Substitutions in a minibinder against HisH

The target is imidazole glycerol phosphate synthase subunit HisH from Coriobacteriia.

Target sequence: MANAPTIAVIDYHKGNLSSVARGLARAGAEALVTDDPAQIRTADALVLPGVGSFYDAIAFMRESGQDEAVLDAVRGGAGVPFLGICLGLQLLFERGGEGVPTDGAAVESADSYGAGLAPGTVFEAEGRRWVRGLGLLHGSCTVLPSRRLKVPHVGWDQVHLTHSGSRHPLLQGFAEGTNVYFTHSYAVETDIDPSDAVALTHYARNFASVVCRGNLYGCQFHPEKSSAHGHQILENFVALARLSKGLE

Starting minibinder: SYEGMSLRELKEALDEKLREQFGGPDPPLINVDVDDPRDARFLLVFAHDVDDPAERAEFLRAIEAALRR

Predicted structure:
């Protein structure tokens, strides 16, 4: 009870946020489901869950002011811990291709990743349309190829830790090759900074299934739906949030 | 020296190096399809697992050069 971190579970769409909030509460956090930028700015840590398209999510965040609240909270002096789940991992990146309007205005961008553009901005680069994400990590999110395997990737699949991932506090007690629950059609591309990928999964192609950089974390699977192994990740995140709060 | 190696040769060299470094079955086998451009770049992720900084840099440079080919 004492020293329990308040973790804002960011609500940008009506989705099943109760499983995430319950998982965080079981792990010892005060889970606060909120769409209010002020509560995001003052929380001890943030969780960005997600379903739906990259465009719809980031557009809502821009229109509601959640995008700036997140950026203020994670980039400021002692940036708070952030965990993106599924779509929330993808929104950490500079650009995504899911749900991008095919008509209407698009900004020409001299930079392939839309540097300087606000989250949610539609821009053209490398002969296609992109949506600017939060831009906290370098990289892109694109569709999984549907050659021989069914897309979306739905079901239990293995997570393979990198050496740094096997030593990272977020993955403490999480074993190499553990099966977790996936449901997604898009994933981070190969343009990711290799040092940010702390676990990989192979389905149709390799993709970073866990990312870590400083106070920023993400998992492509749903830890809240991945039994004891997923709960372990939520416990580790709450522990990281508790340590961060104690250092403030 | 890794300069001039193909992606397939680099995958094999890197797999051998990581097996030596981590002993036995506990680095994962490198599951990268070097013939698929979307997959081949992930060799760079495995190269970051090389402990020796000079050798790590050599692998990264060689893989980048082979990818540009």
């Amino acid at each position: 009870m004492a020293n329990a971190p308040t973790i804002a579970v960011i609500d940008y769409h009506k989705g099943n946020l109760s499983s995430v909030a319950r998982g965080l509460a079981r792990a010892g956090a005060e889970a606060l489901v909120t769409d209010d930028p002020a509560q995001i700015r003052t929380a001890d840590a943030l969780v960005l869950p997600g379903v739906g398209s990259f465009y719809d999510a980031i557009a809502f965040m821009r229109e509601s002011g959640q995008d700036e609240a997140v950026l203020d909270a994670v980039r400021g002096g002692a940036g708070v811990p952030f965990l993106g789940i599924c779509l929330g991992l993808q929104l950490l990146f500079e650009r995504g291709g899911e749900g991008v309007p095919t008509d209407g205005a698009a900004v020409e961008s001299a930079d392939s990743y839309g540097a300087g553009l606000a989250p949610g901005t539609v821009f053209e680069a490398e002969g296609r349309r992109w949506v600017r994400g939060l831009g906290l990590l370098h990289g892109s999110c694109t569709v999984l190829p549907s050659r021989r395997l069914k897309v979306p990737h739905v079901g239990w699949d293995q997570v393979h830790l990198t050496h740094s991932g096997s030593r990272h506090p977020l993955l403490q007690g999480f074993a190499e090759g553990t099966n977790v629950y996936f449901t997604h059609s898009y994933a981070v591309e190969t343009d990711i900074d290799p040092s940010d990928a702390v676990a990989l999964t192979h389905y149709a192609r390799n993709f970073a299934s866990v990312v870590c950089r400083g106070n920023l974390y993400g998992c492509q699977f749903h830890p809240e739906k991945s039994s004891a192994h997923g709960h372990q990740i939520l416990e580790n995140f709450v522990a990281l949030a508790r340590l961060s709060k104690g250092l403030e | 020296s890794y300069e001039g190696m193909s992606l397939r040769e680099l995958k094999e060299a890197l797999d051998e190096k990581l097996r030596e470094q981590f002993g036995g079955p506990d680095p994962p086998l490198i599951n990268v399809d070097v013939d698929d451009p979307r997959d081949a770049r992930f060799l760079l992720v495995f190269a970051h697992d090389v402990d020796d900084p000079a050798e790590r840099a050599e692998f990264l440079r060689a893989i980048e050069a082979a990818l540009r080919r």

All structures and changes in binding described here are predictions, not measurements.

The first mutant changes binder Pro28 to Leu, Asn31 to Asp, Val45 to Tyr and Asp49 to Arg. Predicted affinity decreases sharply. In the starting design, Val45 on the binder's second helix rests against target Pro194 and Ala197, while Asp49 hydrogen bonds to the backbone of target His163. Tyrosine may be too bulky, and arginine cannot accept a hydrogen bond as aspartate does, but the mutant cannot be placed reliably on the target, so the cause stays open.

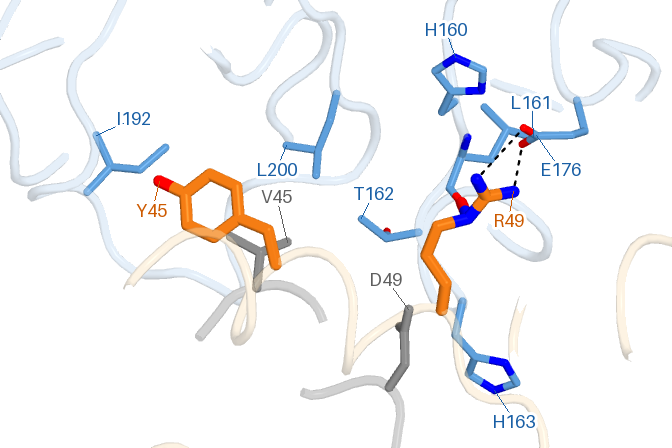
Val45 to Tyr and Asp49 to Arg near target Thr162 and His163, with old side chains gray, new ones orange and target residues blue. Only one of the repeated predictions is pictured each time, with dashes for its possible hydrogen bonds; a bond that most other predictions lack is treated as absent in the text.

Again from the starting design, Phe22 goes to Asp, Arg38 to Ser, Phe42 to His and Leu44 to Phe. The predicted effect is strongly negative, with no dependable bound arrangement. Serine cannot keep Arg38's salt bridge to target Glu189. More polar groups also replace Phe22, which lies against target His163, and Phe42, which covers target Thr190, Leu200 and Asn206. Any of these losses could matter.

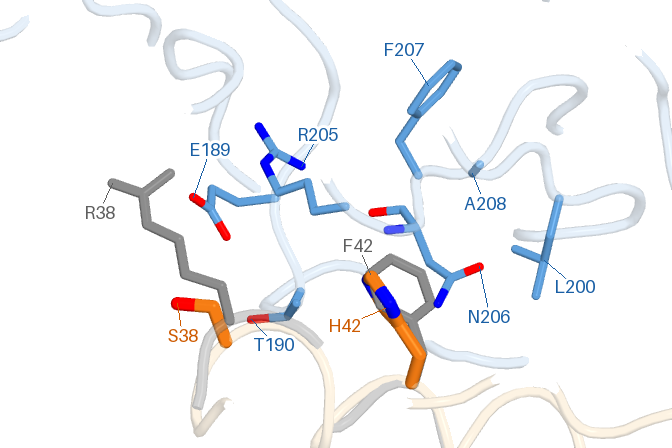
Phe42 to His and Arg38 to Ser, overlaid on the earlier pose, near target Glu189, Thr190 and Leu200.

Next come two loop substitutions, Tyr2 to Arg and Ile30 to Lys. The modelled interface improves, and both are carried forward in the best design so far. Neither position touches the target steadily, before or after. The gains appear elsewhere: binder His48 meets target Ser195, and binder Asp49 hydrogen bonds to the backbone and side chain of target Ser164. Charged residues may suit these loops better, but the contacts do not explain how the effect travels.

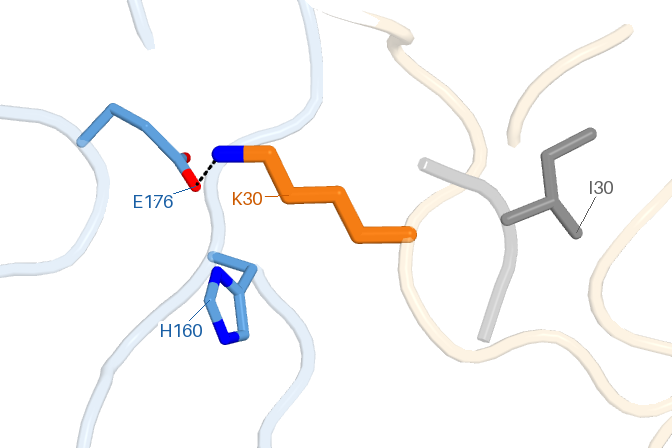
Ile30 to Lys, with target His160 and Glu176.

On this background, Phe22 becomes Leu, Asp39 becomes Glu, Arg41 becomes Lys and Phe42 becomes Tyr. Predicted affinity decreases greatly, and no convincing complex emerges. Asp39 normally hydrogen bonds to target Asn206, and Arg41 to the backbone of target Thr190. Glutamate and lysine preserve charge but alter reach and geometry, while tyrosine brings a hydroxyl toward the patch around target Leu200. Chemical resemblance apparently does not guarantee a fit.

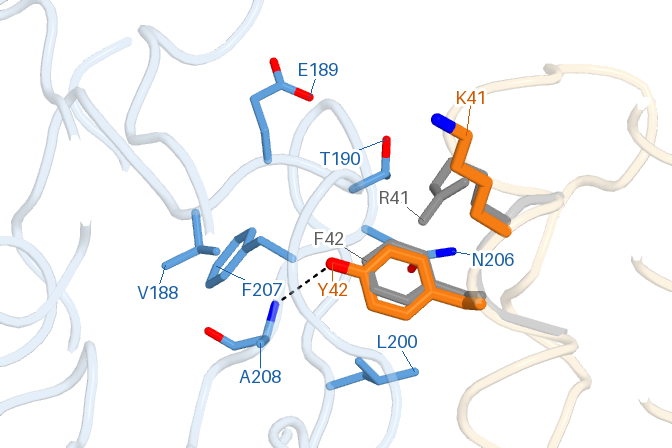
Phe42 to Tyr and Arg41 to Lys near target Thr190, Leu200 and Asn206.

Changing Arg41 to Leu and Val45 to Thr has a large negative predicted effect. Leucine has no side-chain donor for the hydrogen bond to the backbone of target Thr190. Threonine is about the size of valine, but would put a hydroxyl against nonpolar target Pro194 and Ala197. Both are plausible costs, though the mutant's position is too uncertain to show either.

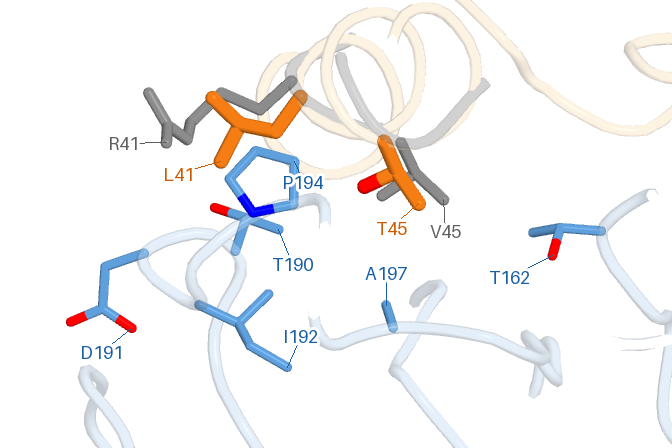
Val45 to Thr and Arg41 to Leu, overlaid on the earlier pose, near target Thr190, Pro194 and Ala197.

With Lys30 to Gln and Asp39 to Arg, the modelled interface deteriorates severely, leaving no trustworthy placement. Lys30 has no stable target partner, whereas Asp39 both touches and hydrogen bonds to target Asn206. Exchanging that short acid for a long, positive side chain is the likelier cause, although the two substitutions are not separated.

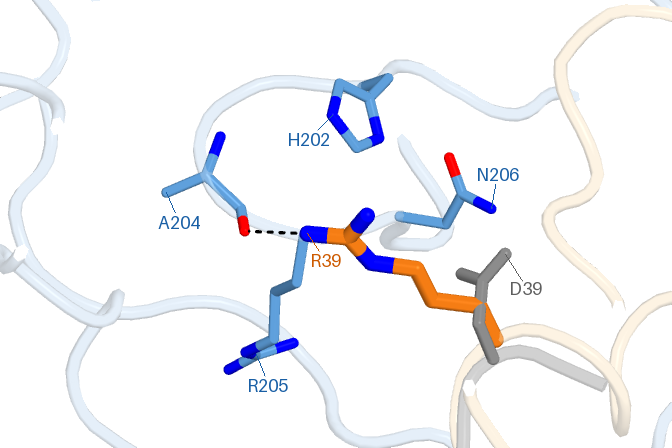
Asp39 to Arg near target His202, Arg205 and Asn206.

Another mutant combines Phe22 to Thr, Asp39 to Gln, Arg41 to Asn and Asp49 to Tyr. Predicted affinity decreases steeply. The original residues contact target His163, Ser164, Arg167, Thr190 and Asn206, so much of the site is disturbed at once, and no clear binding mode remains. At position 49, a large ring probably cannot imitate the compact carboxylate that bonds to the target backbone.

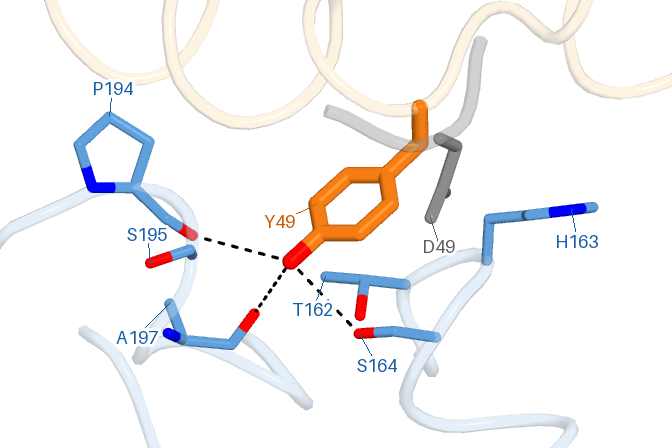
Asp49 to Tyr near target Thr162, His163 and Ser164.

Leu44 to Phe with Asp51 to Ile leaves predicted affinity essentially unchanged, and neither is kept. Phenylalanine leans on target Pro194 as leucine does, suggesting some freedom of size there. Ile51 gives up only a glancing contact with target Arg167. Binder Pro28 gains contact with target Leu200, perhaps offsetting the separation of binder Val45 from target Ala197 and binder His48 from target Ser195.

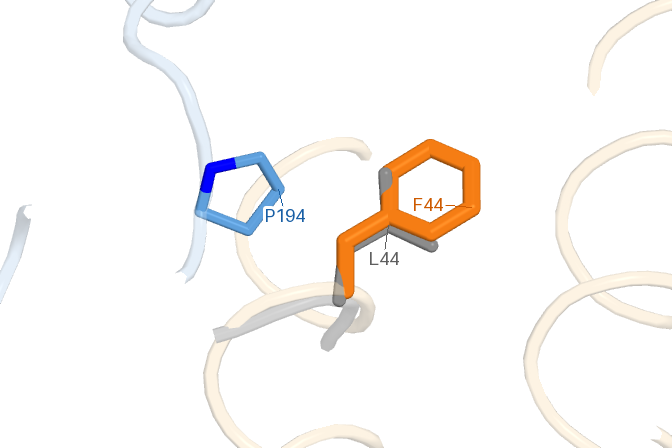
Leu44 to Phe beside target Pro194.

Within the second helix, Phe42 goes to Tyr, Leu44 to Arg, Val45 to Thr and Phe46 to Met. The predicted effect is strongly negative. The binder shifts, Tyr42 lacks the old contact with target Phe207, and Met46 does not hold onto target Leu200. Arg44 still touches target Pro194, and Thr45 even adds a hydrogen bond to that proline's backbone. Burying polar groups means stripping away their water, a cost that an extra bond may not repay.

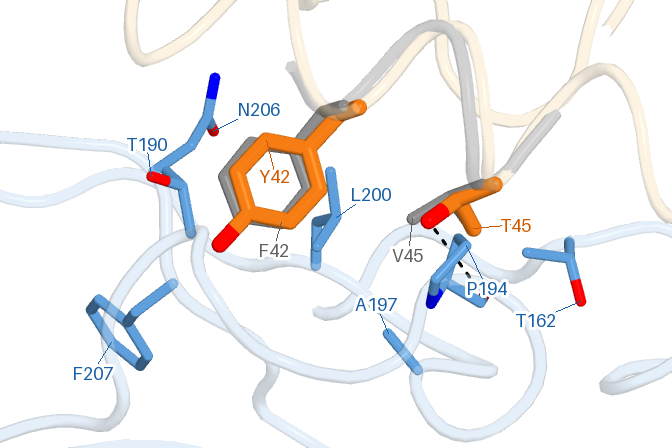
Phe42 to Tyr and Val45 to Thr near target Pro194, Leu200 and Phe207.

When Lys30 changes to Tyr, Arg41 to Gln, Leu44 to Met and His48 to Ile, predicted affinity decreases. The contacts offer little explanation: Tyr30 gains target His160, Met44 keeps target Pro194, and Ile48 keeps target Pro194 and Ser195. One possible cost is that Gln41 bonds to the side chain of target Thr190, whereas arginine holds its backbone.

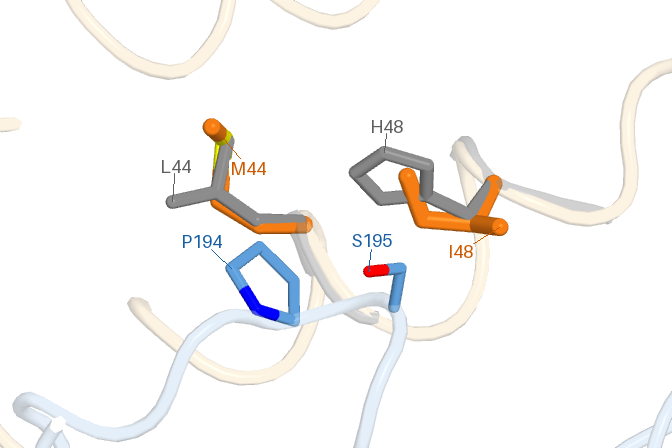
His48 to Ile and Leu44 to Met beside target Pro194 and Ser195.

Pairing Asp39 to Asn with Leu44 to Phe makes the modelled interface deteriorate drastically, and the binder finds no reliable position. Because Phe44 is tolerated alongside Ile51, suspicion falls on Asn39. Asparagine is nearly the shape of aspartate but loses the charge and trades an acceptor oxygen for a donor group. The hydrogen bond to target Asn206 may therefore depend on a carboxylate.

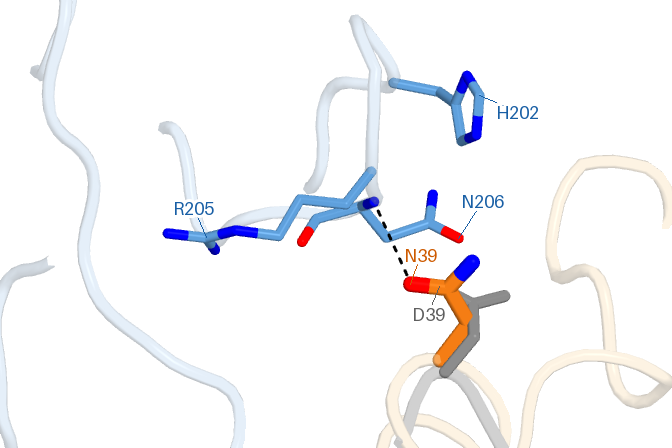
Asp39 to Asn near target His202, Arg205 and Asn206.

Asn31 to Ile and Phe42 to Arg together bring a large decrease in predicted affinity, with no credible complex. Asn31 bonds to target Asn206 through its own backbone, which isoleucine could in principle still do. Arginine, however, puts a charge where Phe42 meets hydrophobic target Leu200 and Phe207, which seems the greater mismatch.

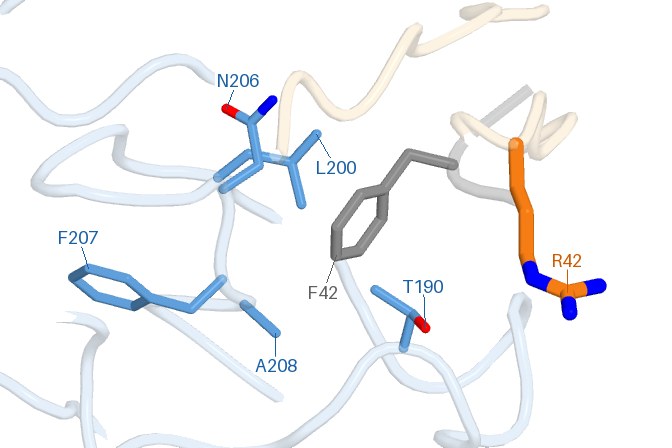
Phe42 to Arg, overlaid on the earlier pose, near target Leu200, Asn206 and Phe207.

The next mutant carries Phe22 to His, Asp26 to Tyr, Phe42 to Ile and His48 to Asn. Predicted affinity increases, making this the best design so far. In the loop, Tyr26 hydrogen bonds to the backbone of target His163, where Asp26 has no lasting contact. His22, on the first helix, stays against that same histidine. Ile42 loses target Phe207 but still covers Thr190, Leu200 and Asn206, so a ring appears unnecessary there. Asn48 only grazes the target, and binder Asp49 loses its bond to the side chain of target Ser164. The new loop bond may outweigh these losses, but no single substitution can take the credit.

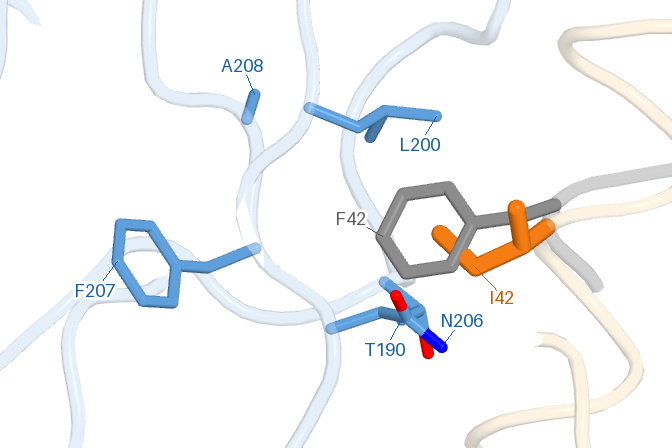
Phe42 to Ile near target Thr190, Leu200 and Asn206.

From there, Phe46 goes to Ala and Val50 to Ile. The predicted effect is strongly positive, and both are kept. Ala46 gives up the ring's contact with target Leu200, and position 50 has no steady contact in either form. Instead, the binder's loop gains packing: Tyr26 on target His163, Pro27 on target Glu176 and Pro28 on target Leu161. Removing a bulky ring may let that loop settle closer, though a contribution from Ile50 cannot be excluded.

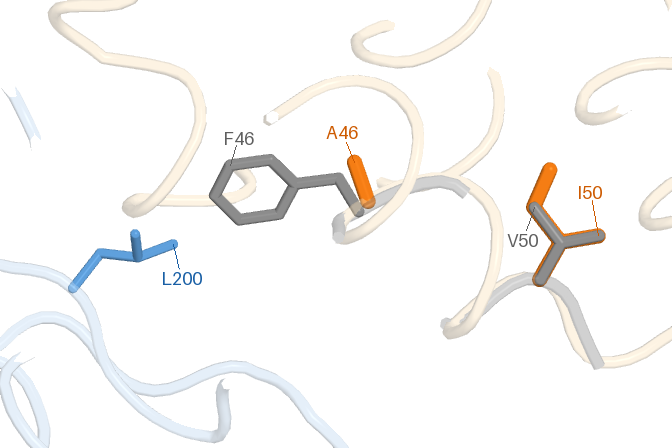
Phe46 to Ala and Val50 to Ile, with target Leu200.

With Leu18 to Phe, His22 to Arg, Arg41 to Val and Ile42 to Leu, the modelled interface deteriorates relative to the best design so far. Arg22 keeps a hydrogen bond to target His163 but sits near the like charge of target Arg167. Val41 cannot bond to the backbone of target Thr190, and Phe18 loses a faint touch on target His163. Leu42 retains isoleucine's partners, yet binder Asp39 and Val45 lose their packing against target Asn206 and Ala197, respectively. Several small costs may be adding up.

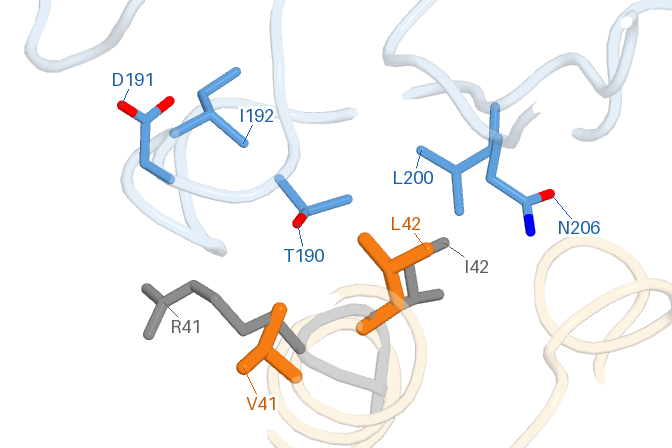
Ile42 to Leu and Arg41 to Val near target Thr190, Leu200 and Asn206.

After His22 to Lys and Arg38 to Tyr, predicted affinity holds about steady, so neither is adopted. Tyr38 trades the salt bridge with target Glu189 for packing against target Glu189, Thr190 and Arg205, plus hydrogen bonds to Arg205 and the Asn206 backbone. Lys22 loses the hydrogen bond to target His163 and lies near positive target Arg167, while binder Leu18 and Gln21 pick up contacts with His163. Gains and losses may roughly cancel.

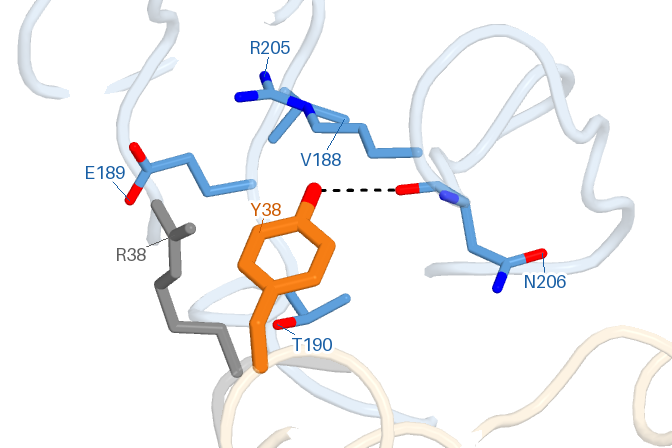
Arg38 to Tyr near target Glu189, Thr190 and Arg205.

The best design overall carries Tyr2 to Arg, Phe22 to His, Asp26 to Tyr, Ile30 to Lys, Phe42 to Ile, Phe46 to Ala, His48 to Asn and Val50 to Ile. Its predicted affinity is far above that of the starting design, and its interface is modelled with confidence.

Final sequence: SREGMSLRELKEALDEKLREQHGGPYPPLKNVDVDDPRDARILLVAANDIDDPAERAEFLRAIEAALRR

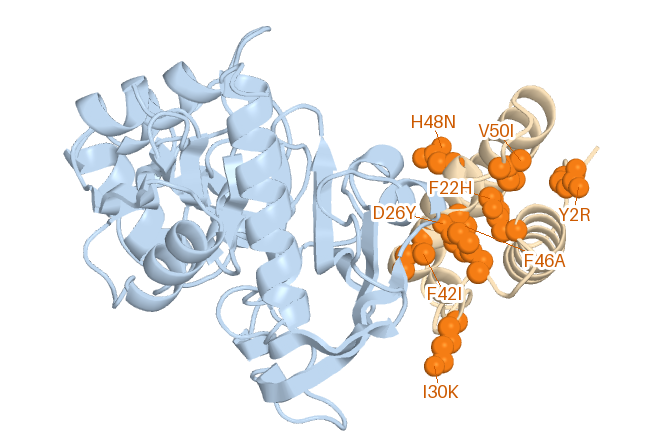
The final complex, with the target pale blue, the binder pale orange and the side chains that differ from the start as orange spheres.

For this target, the predictions favor a helix with a nonpolar middle and polar anchors at either end. In the middle, binder Ile42 covers target Thr190, Leu200 and Asn206, Val45 fits against target Pro194 and Ala197, and position 44 appears to accept leucine or phenylalanine. The anchors are Asp39 for target Asn206, Arg41 for the backbone of target Thr190, and Asp49 for the backbone of target His163 and Ser164. Arg38 pairs with target Glu189 but seems replaceable by tyrosine.

Outside that helix, the predictions favor His22 bonding to target His163, Asn31's backbone bonding to target Asn206, and the rings of Tyr26, Pro27 and Pro28 lying along target His160 to His163, together with a small residue at binder position 46. They disfavor replacing the anchors, even with close relatives, and putting polar or charged groups at positions 42 and 45. Since every mutant combines substitutions, these preferences for individual positions remain inferences.